# Editing an antibody Fv against an SOS-response transcriptional repressor

The Fv covers a largely helical surface of an SOS-response transcriptional repressor, where lysines and glutamates lie among a few hydrophobic side chains. Every structure and binding outcome described here comes from computer prediction, with nothing measured.

Target sequence: MVYIRTRRRWRKVSVSKKVKALLLEREKKQSDLMEVLGMSSKQSLSNKFSNERWSAEDLVKIAEYCGCKLAFILPNGERITISNADLTDEAET

Starting Fv: VH: EVQLVQSGAEVKKPGESLKISCKGSGYDFTDSDIGWVRQMPGKGLEWMGIISPLSLDTRYSPSFQGQVTISADKSISTAYLQWSSLKASDTAMYYCARDDTESLGLAFDIWGQGTMVTVSS VL: DIQMTQSPSTLSASVGDRVTITCRASQSIRNYLAWYQQRPGKAPKLLIYKASNLQSGVPSRFSGSGSGTEFTLTISSLQPDDFATYYCQHQDIFNLISTFGQGTKVEIK

In silico complex, binder last:
Amino acid sequence: MVYIRTRRRWRKVSVSKKVKALLLEREKKQSDLMEVLGMSSKQSLSNKFSNERWSAEDLVKIAEYCGCKLAFILPNGERITISNADLTDEAET
Amino acid sequence: EVQLVQSGAEVKKPGESLKISCKGSGYDFTDSDIGWVRQMPGKGLEWMGIISPLSLDTRYSPSFQGQVTISADKSISTAYLQWSSLKASDTAMYYCARDDTESLGLAFDIWGQGTMVTVSS
Amino acid sequence: DIQMTQSPSTLSASVGDRVTITCRASQSIRNYLAWYQQRPGKAPKLLIYKASNLQSGVPSRFSGSGSGTEFTLTISSLQPDDFATYYCQHQDIFNLISTFGQGTKVEIK
């Protein structure tokens, strides 16, 4: 049944929905994400939202734009944060 | 300058299909969501659902889930509300409204003029 | 689902009166509440967003207050153009589901 995926449309809670909720909560503009993410076109941004194409780098950048941190929350409530420094591919000095 | 312009009034018979439109102008259509609101004659406002033109994600009120289809074509800055088979109880005024995510409100700041749909034998 | 209940359903008032309309949510919605005015035969018009912020172009006699579950729209001195129906509305930031109150009609006394 080739059309089952189209018909069912993955009813999961999505990262795109959480990105939108974060922007709304932090009073940030969805349109600014082109610059924040270094995108060349609005169509590229549309594709990230519609196809759930969010990288860890994207999420870190969005979190920082919103004045937030991306983190793993451990069972004891402690956090392991991920920042731009963790994603930089630079030579060791 | 920012406007939502809806398609004209419709007079239909039960069982017919219908697709009404809402065209946005004066802003980037993909920067905001479009909601649809029903108002039956003499009654209050009923939220039907919403679409994000950027992602094409849609959400429906439980009361309207499966009753209508909301869609958009961002290349022509237009949202649509569609019935596959109209009922007499679908007689109402239908508004589209912009949910302005750019001005940081969860509120409908711009409304279309409304499309009156009359369904009668 | 969150239910929005307005009171009163109908209110008779005179020009110059102070008018207060209440909206109650079935559970806390923080400040994610908006108020709209609808004149007969016209599309609704946004008055207040986020419970207390006055929309651009709306006269300063309109104000909103409240948070959590109880909200008010106040018209400090009713004008002839204010005889209309008023709606509160909530939209959830996570699921985007929205609900309108049933409306409050303000009529000339």

Numbering runs sequentially along each chain, without an antibody numbering scheme. Binder residues are marked VH or VL, and unmarked residues belong to the target. Each step edits the incumbent, the best design so far, which is initially the starting Fv.

## Step 1: VH leucine 54 to proline, arginine 59 to leucine, glutamate 102 to aspartate

VH Leu54, in CDR-H2, rests against Gln30, Leu45, Ser46 and Phe49 and makes a backbone hydrogen bond to Ser46. VH Arg59 lies against the like-charged Lys17, and VH Glu102 grazes Lys29.

Looking at these edits, the predicted binding verdict is strongly unfavorable. No reliable bound structure emerges. Proline may distort the loop at a well-packed position, though the other edits could contribute.

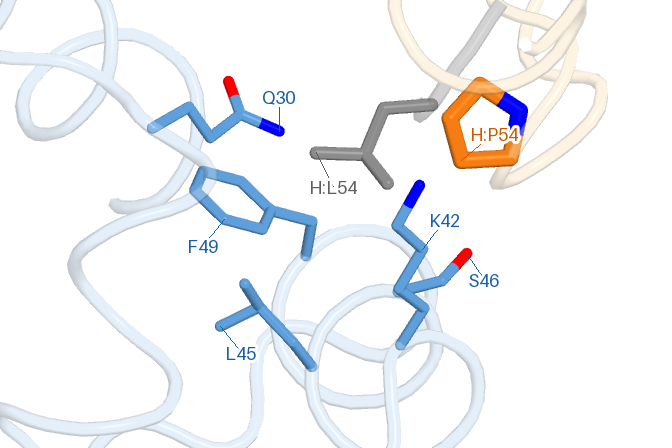
VH leucine 54 to proline near Leu45, Ser46 and Phe49, with the old side chain gray, the new one orange and target residues blue. Only one of the repeated predictions is pictured each time, with dashes for its possible hydrogen bonds; the description keeps to bonds found in a majority of the models.

## Step 2: VH aspartate 33 to glutamate, leucine 106 to phenylalanine

VH Asp33, in CDR-H1, forms a salt bridge with Lys20. VH Leu106, in CDR-H3, has no consistent target contact.

The variant is predicted to bind less tightly than the incumbent. Its placement is uncertain, and since both edits preserve their chemical character, the cause is unclear.

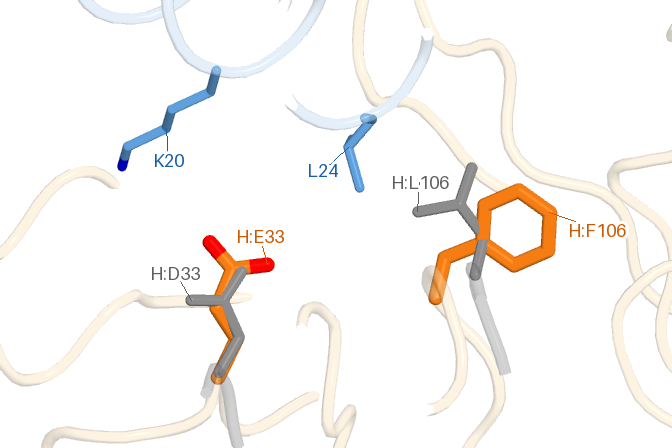
VH aspartate 33 to glutamate and leucine 106 to phenylalanine, with Lys20 and Leu24.

## Step 3: VH serine 52 to aspartate, aspartate 57 to leucine

Both positions lie in CDR-H2, where VH Ser52 brushes Lys20 and VH Asp57 brushes Lys17.

In this variant, the modelled bond with the target is weaker than in the incumbent. The pair shifts a negative charge along the loop, but no dependable contacts are available to explain the loss.

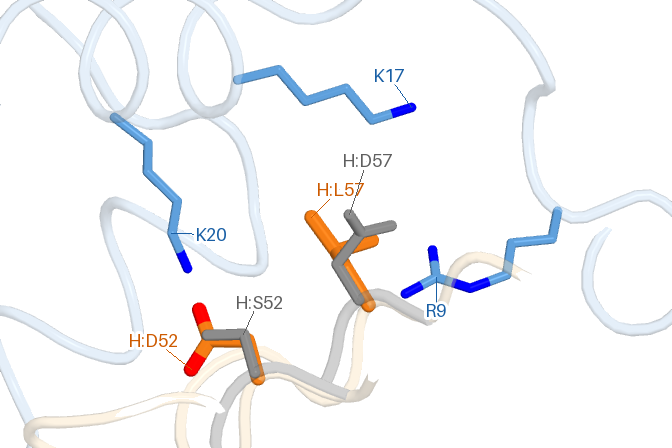
VH serine 52 to aspartate and aspartate 57 to leucine, overlaid on the incumbent's pose near Lys17 and Lys20.

## Step 4: VH glutamate 102 to tyrosine, leucine 104 to phenylalanine; VL leucine 96 to isoleucine

In CDR-H3, VH Glu102 grazes Lys29 and VH Leu104 leans on Glu27. VL Leu96, in CDR-L3, lies against Lys20.

The computed verdict on binding is strongly unfavorable, and the Fv finds no convincing position. Both replaced leucines touch the target, so a change in their shape may disturb the fit.

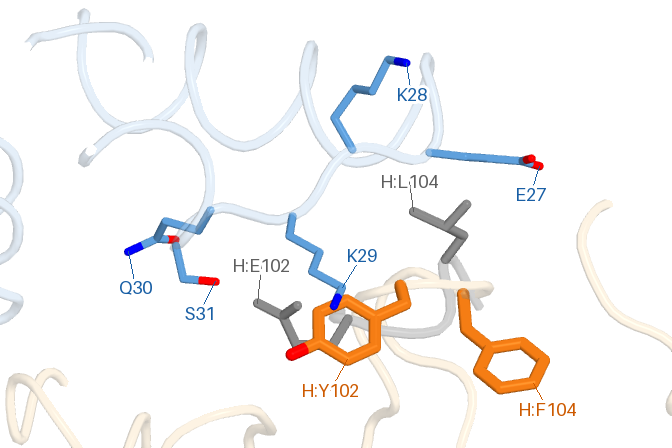
VH glutamate 102 to tyrosine and leucine 104 to phenylalanine, beside Glu27 through Ser31.

## Step 5: VH leucine 106 to isoleucine; VL tyrosine 32 to histidine, leucine 96 to isoleucine

VH Leu106 makes no lasting contact. VL Tyr32, in CDR-L1, hydrogen-bonds to Glu25, and VL Leu96 meets Lys20.

This variant is expected to bind far less tightly than the incumbent, and its orientation is unresolved. Histidine may be too short to reach Glu25. Isoleucine at VL 96 also recurs from step 4, making it another suspect.

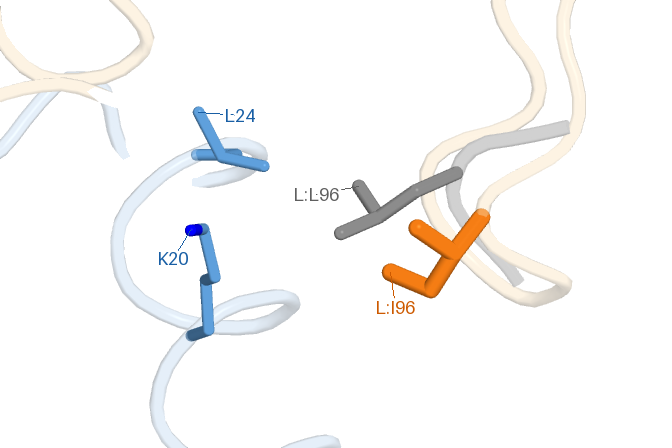
VL leucine 96 to isoleucine, overlaid on the incumbent's pose near Lys20 and Leu24.

## Step 6: VH aspartate 33 to glutamate, leucine 104 to arginine

VH Asp33 pairs with Lys20, while VH Leu104 rests on Glu27.

The predicted bond is weaker than in the incumbent, with no trustworthy arrangement of the complex. Arginine could pair with Glu27, but the neighboring Lys28 and Lys29 might repel it.

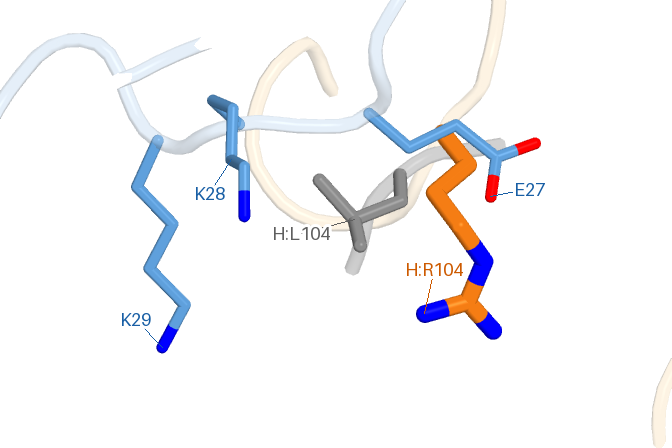
VH leucine 104 to arginine, with Glu27, Lys28 and Lys29.

## Step 7: VH leucine 54 to histidine, leucine 104 to asparagine

VH Leu54 occupies the patch around Leu45 and Phe49, and VH Leu104 contacts Glu27.

For this pair, the predicted verdict is strongly unfavorable. No clear binding mode appears. Both edits make a packing side chain more polar, which plausibly sacrifices hydrophobic contact.

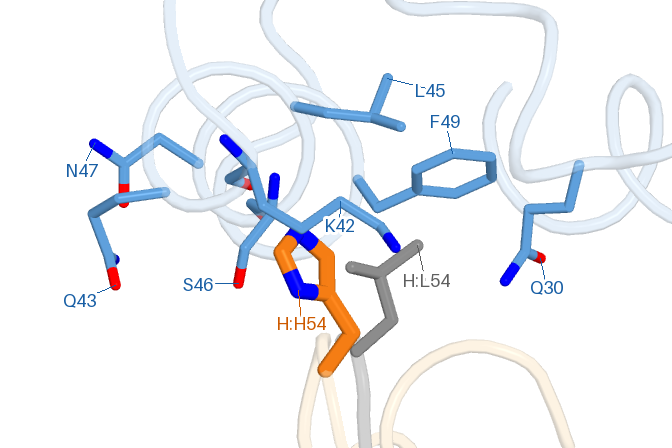
VH leucine 54 to histidine, overlaid on the incumbent's pose near Leu45, Ser46 and Phe49.

## Step 8: VH aspartate 33 to glutamate, serine 52 to aspartate, aspartate 57 to tyrosine

VH Asp33 bridges to Lys20, which VH Ser52 only skims. VH Asp57 lightly touches Lys17.

The model suggests this variant should bind less tightly than the incumbent. Tyrosine may be too bulky beside Lys17, but the docking is too uncertain to separate the edits.

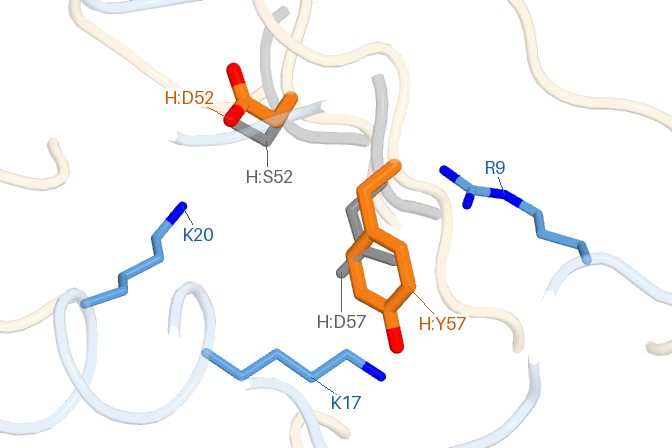
VH serine 52 to aspartate and aspartate 57 to tyrosine, overlaid on the incumbent's pose near Lys17 and Lys20.

## Step 9: VH leucine 56 to tyrosine, leucine 106 to serine

Neither VH Leu56, in CDR-H2, nor VH Leu106 touches the target consistently.

Here the computed bond is much weaker than in the incumbent, and no reliable complex forms. The contacts do not explain this; the leucines may help support their loops.

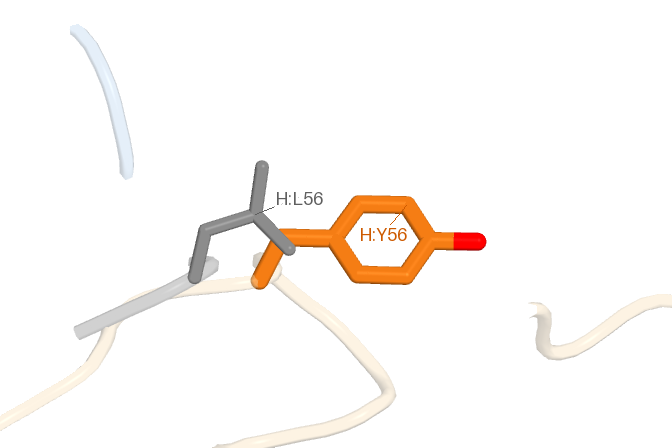
VH leucine 56 to tyrosine, with no target residue near enough to draw.

## Step 10: VH leucine 56 to glycine, aspartate 57 to glutamate, arginine 59 to lysine

VH Leu56 has no regular partner, VH Asp57 grazes Lys17, and VH Arg59 lies against that same lysine.

Looking at this set, the predicted verdict is strongly unfavorable. The binding geometry is unresolved. Charges are preserved, so altered shape or a looser CDR-H2 may be responsible.

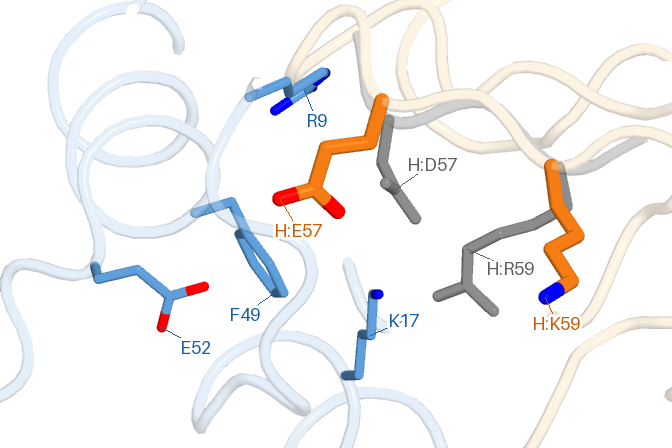
VH aspartate 57 to glutamate and arginine 59 to lysine, overlaid on the incumbent's pose near Lys17 and Phe49.

## Step 11: VH aspartate 57 to leucine; VL glutamine 91 to phenylalanine, phenylalanine 94 to tyrosine

VH Asp57 has only slight contact with Lys17. In CDR-L3, VL Gln91 has no steady partner and VL Phe94 rests on Ala21.

The variant is expected to bind more tightly than the incumbent and replaces it, carrying all three edits forward. VH Leu57 packs against Ser16 and Lys17, VL Phe91 grazes Leu24, and VL Tyr94 hydrogen-bonds to Glu25. Elsewhere, VH Lys74 gains a hydrogen bond to Gln43, while VH Leu54 leaves Gln30.

Leucine probably suits the hydrocarbon stem of Lys17, and tyrosine adds a hydroxyl that an acid can accept. However, VH Leu57 also features in step 3, so its value seems to depend on the accompanying edits.

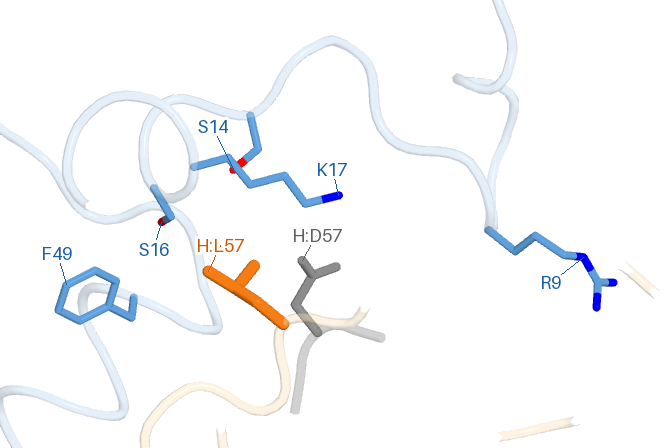
VH aspartate 57 to leucine, with Ser16, Lys17 and Phe49.

## Step 12: VH leucine 57 to valine; VL tyrosine 94 to glutamate, leucine 96 to phenylalanine

VH Leu57 covers Ser16 and Lys17, VL Tyr94 bonds to Glu25, and VL Leu96 lies along Lys17 and Lys20.

The modelled bond is much weaker than in the incumbent, with no dependable placement. Glutamate likely brings repulsion from Glu25, and the leucine replacements may fit the lysine stems poorly.

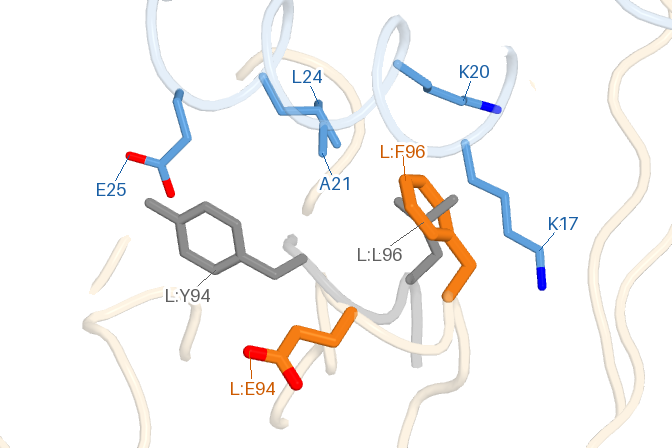
VL tyrosine 94 to glutamate and leucine 96 to phenylalanine, with Lys17, Lys20 and Glu25.

## Step 13: VH leucine 57 to phenylalanine, leucine 104 to tyrosine; VL lysine 50 to glycine

VH Leu57 contacts Ser16 and Lys17, and VH Leu104 spans Glu27, Lys28 and Lys29. VL Lys50, in CDR-L2, forms a salt bridge with Glu27.

The predicted binding verdict is strongly unfavorable, and the complex is poorly defined. Glycine cannot keep the salt bridge, and the rings may crowd sites that accommodate leucine.

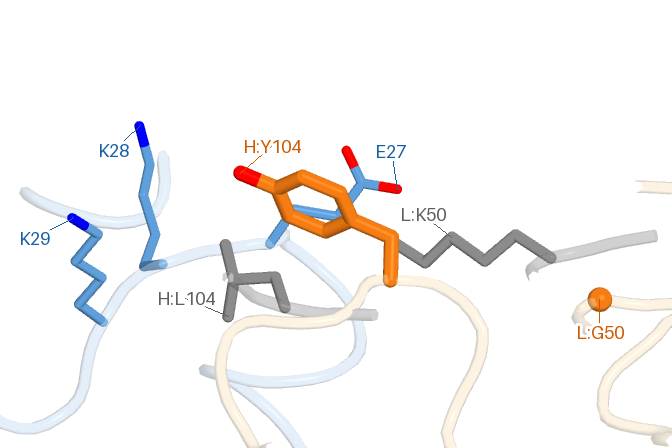
VH leucine 104 to tyrosine and VL lysine 50 to glycine, with Glu27, Lys28 and Lys29.

## Step 14: VH aspartate 33 to glutamate, serine 52 to aspartate, threonine 101 to leucine

VH Asp33 pairs with Lys20. VH Ser52 brushes Lys20 and Gln30, while VH Thr101, in CDR-H3, skims these and Lys29.

This variant is predicted to bind more tightly than the incumbent, and all three edits are kept. VH Glu33 retains the salt bridge. VH Asp52 packs against Lys20, forms its own salt bridge there and hydrogen-bonds to Gln30. VH Leu101 only grazes Lys29 and Gln30. The like-charge contact of VH Arg59 shifts from Lys17 to Lys20.

Surrounding Lys20 with acids plausibly helps. Yet the same acids appear in step 8 alongside VH Tyr57, so any benefit apparently needs a suitable setting.

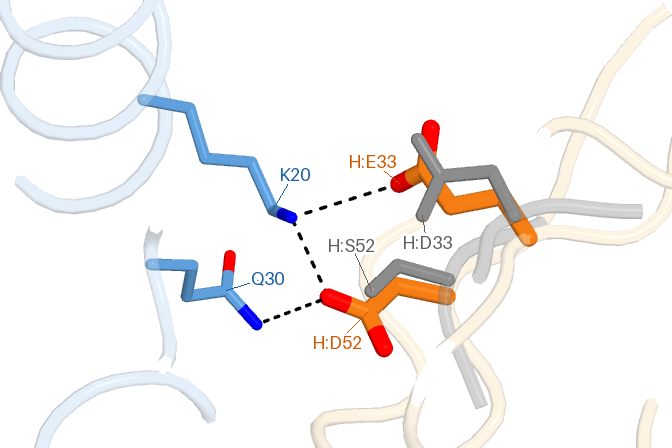
VH aspartate 33 to glutamate and serine 52 to aspartate, with Lys20 and Gln30.

## Step 15: VH threonine 30 to aspartate, glutamate 102 to tyrosine; VL arginine 30 to lysine

VH Thr30, in CDR-H1, hydrogen-bonds to Lys42, and VH Glu102 now does so to Ser31. VL Arg30, in CDR-L1, forms a salt bridge with Glu25.

The computed bond is much weaker than in the incumbent. VH Asp30 scarcely reaches Lys42, VH Tyr102 rests on Lys29 without bonding to Ser31, and VL Lys30 keeps the salt bridge. VH Leu104 also loses Glu27. The missing hydrogen bonds probably outweigh the new packing; an opposite charge offers little unless well positioned.

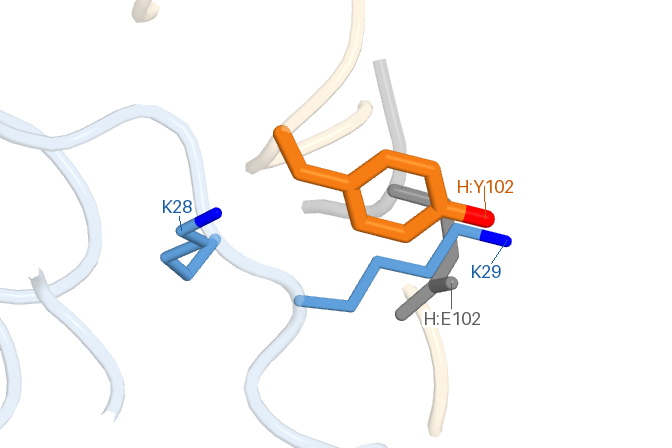
VH glutamate 102 to tyrosine near Lys28 and Lys29, with the previous binder overlaid on the new pose.

## Step 16: VH leucine 106 to phenylalanine; VL isoleucine 93 to valine

VH Leu106 now packs against Leu24. VL Ile93, in CDR-L3, contacts Leu24 and Glu25.

For these edits, the predicted verdict is favorable, and both enter the incumbent. VH Phe106 reaches Glu27 as well as Leu24, while VL Val93 keeps the same partners. VL Tyr32 gains packing and a hydrogen bond with Glu27.

The ring probably covers more of this patch, perhaps with valine making room. Its different outcome in step 2 may reflect a setting in which VH 106 starts without a steady contact.

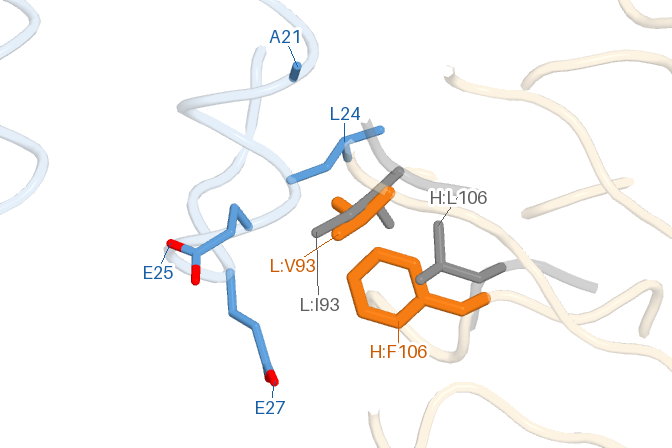
VH leucine 106 to phenylalanine and VL isoleucine 93 to valine, with Leu24, Glu25 and Glu27.

## The resulting design

The best design combines steps 11, 14 and 16. It has a confidently modelled interface and is predicted to bind far better than the starting Fv.

Final Fv: VH: EVQLVQSGAEVKKPGESLKISCKGSGYDFTDSEIGWVRQMPGKGLEWMGIIDPLSLLTRYSPSFQGQVTISADKSISTAYLQWSSLKASDTAMYYCARDDLESLGFAFDIWGQGTMVTVSS VL: DIQMTQSPSTLSASVGDRVTITCRASQSIRNYLAWYQQRPGKAPKLLIYKASNLQSGVPSRFSGSGSGTEFTLTISSLQPDDFATYYCQHFDVYNLISTFGQGTKVEIK

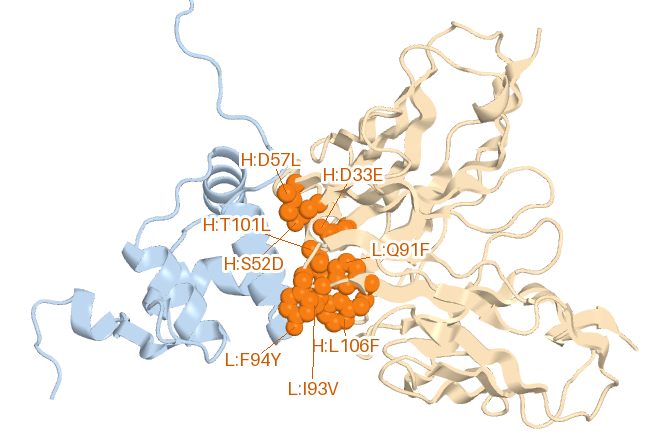
The final complex, with the target pale blue, the binder pale orange and side chains changed from the start as orange spheres.

## What this target wants from a binder

The predictions favor well-placed complementary charges. Acids at VH 33 and 52 meet Lys20, while VH Asp28 and Asp31 meet Lys42. VL Arg30 and Lys50 pair with Glu25 and Glu27. Hydrogen bonds run from VH Thr30 to Lys42, VH Glu102 to Ser31, VL Tyr32 to Glu27, and framework VH Lys74 to Gln43 and Ser46.

They also favor closely fitted packing: leucine at VH 54 against Leu45 and Ser46, at VH 57 and VL 96 along Lys17 and Lys20, and at VH 104 against Glu27 and Lys28. Leu24 takes phenylalanines at VH 106 and VL 91 with valine at VL 93, and VL Tyr94 rests on Glu25.

The modelled results discourage replacing those leucines or VH Leu56, placing an acid beside Glu25, or giving up established hydrogen bonds and salt bridges. Every edit is tested in company, so these preferences are inferences, and a substitution that fares poorly in one combination may be favored in another.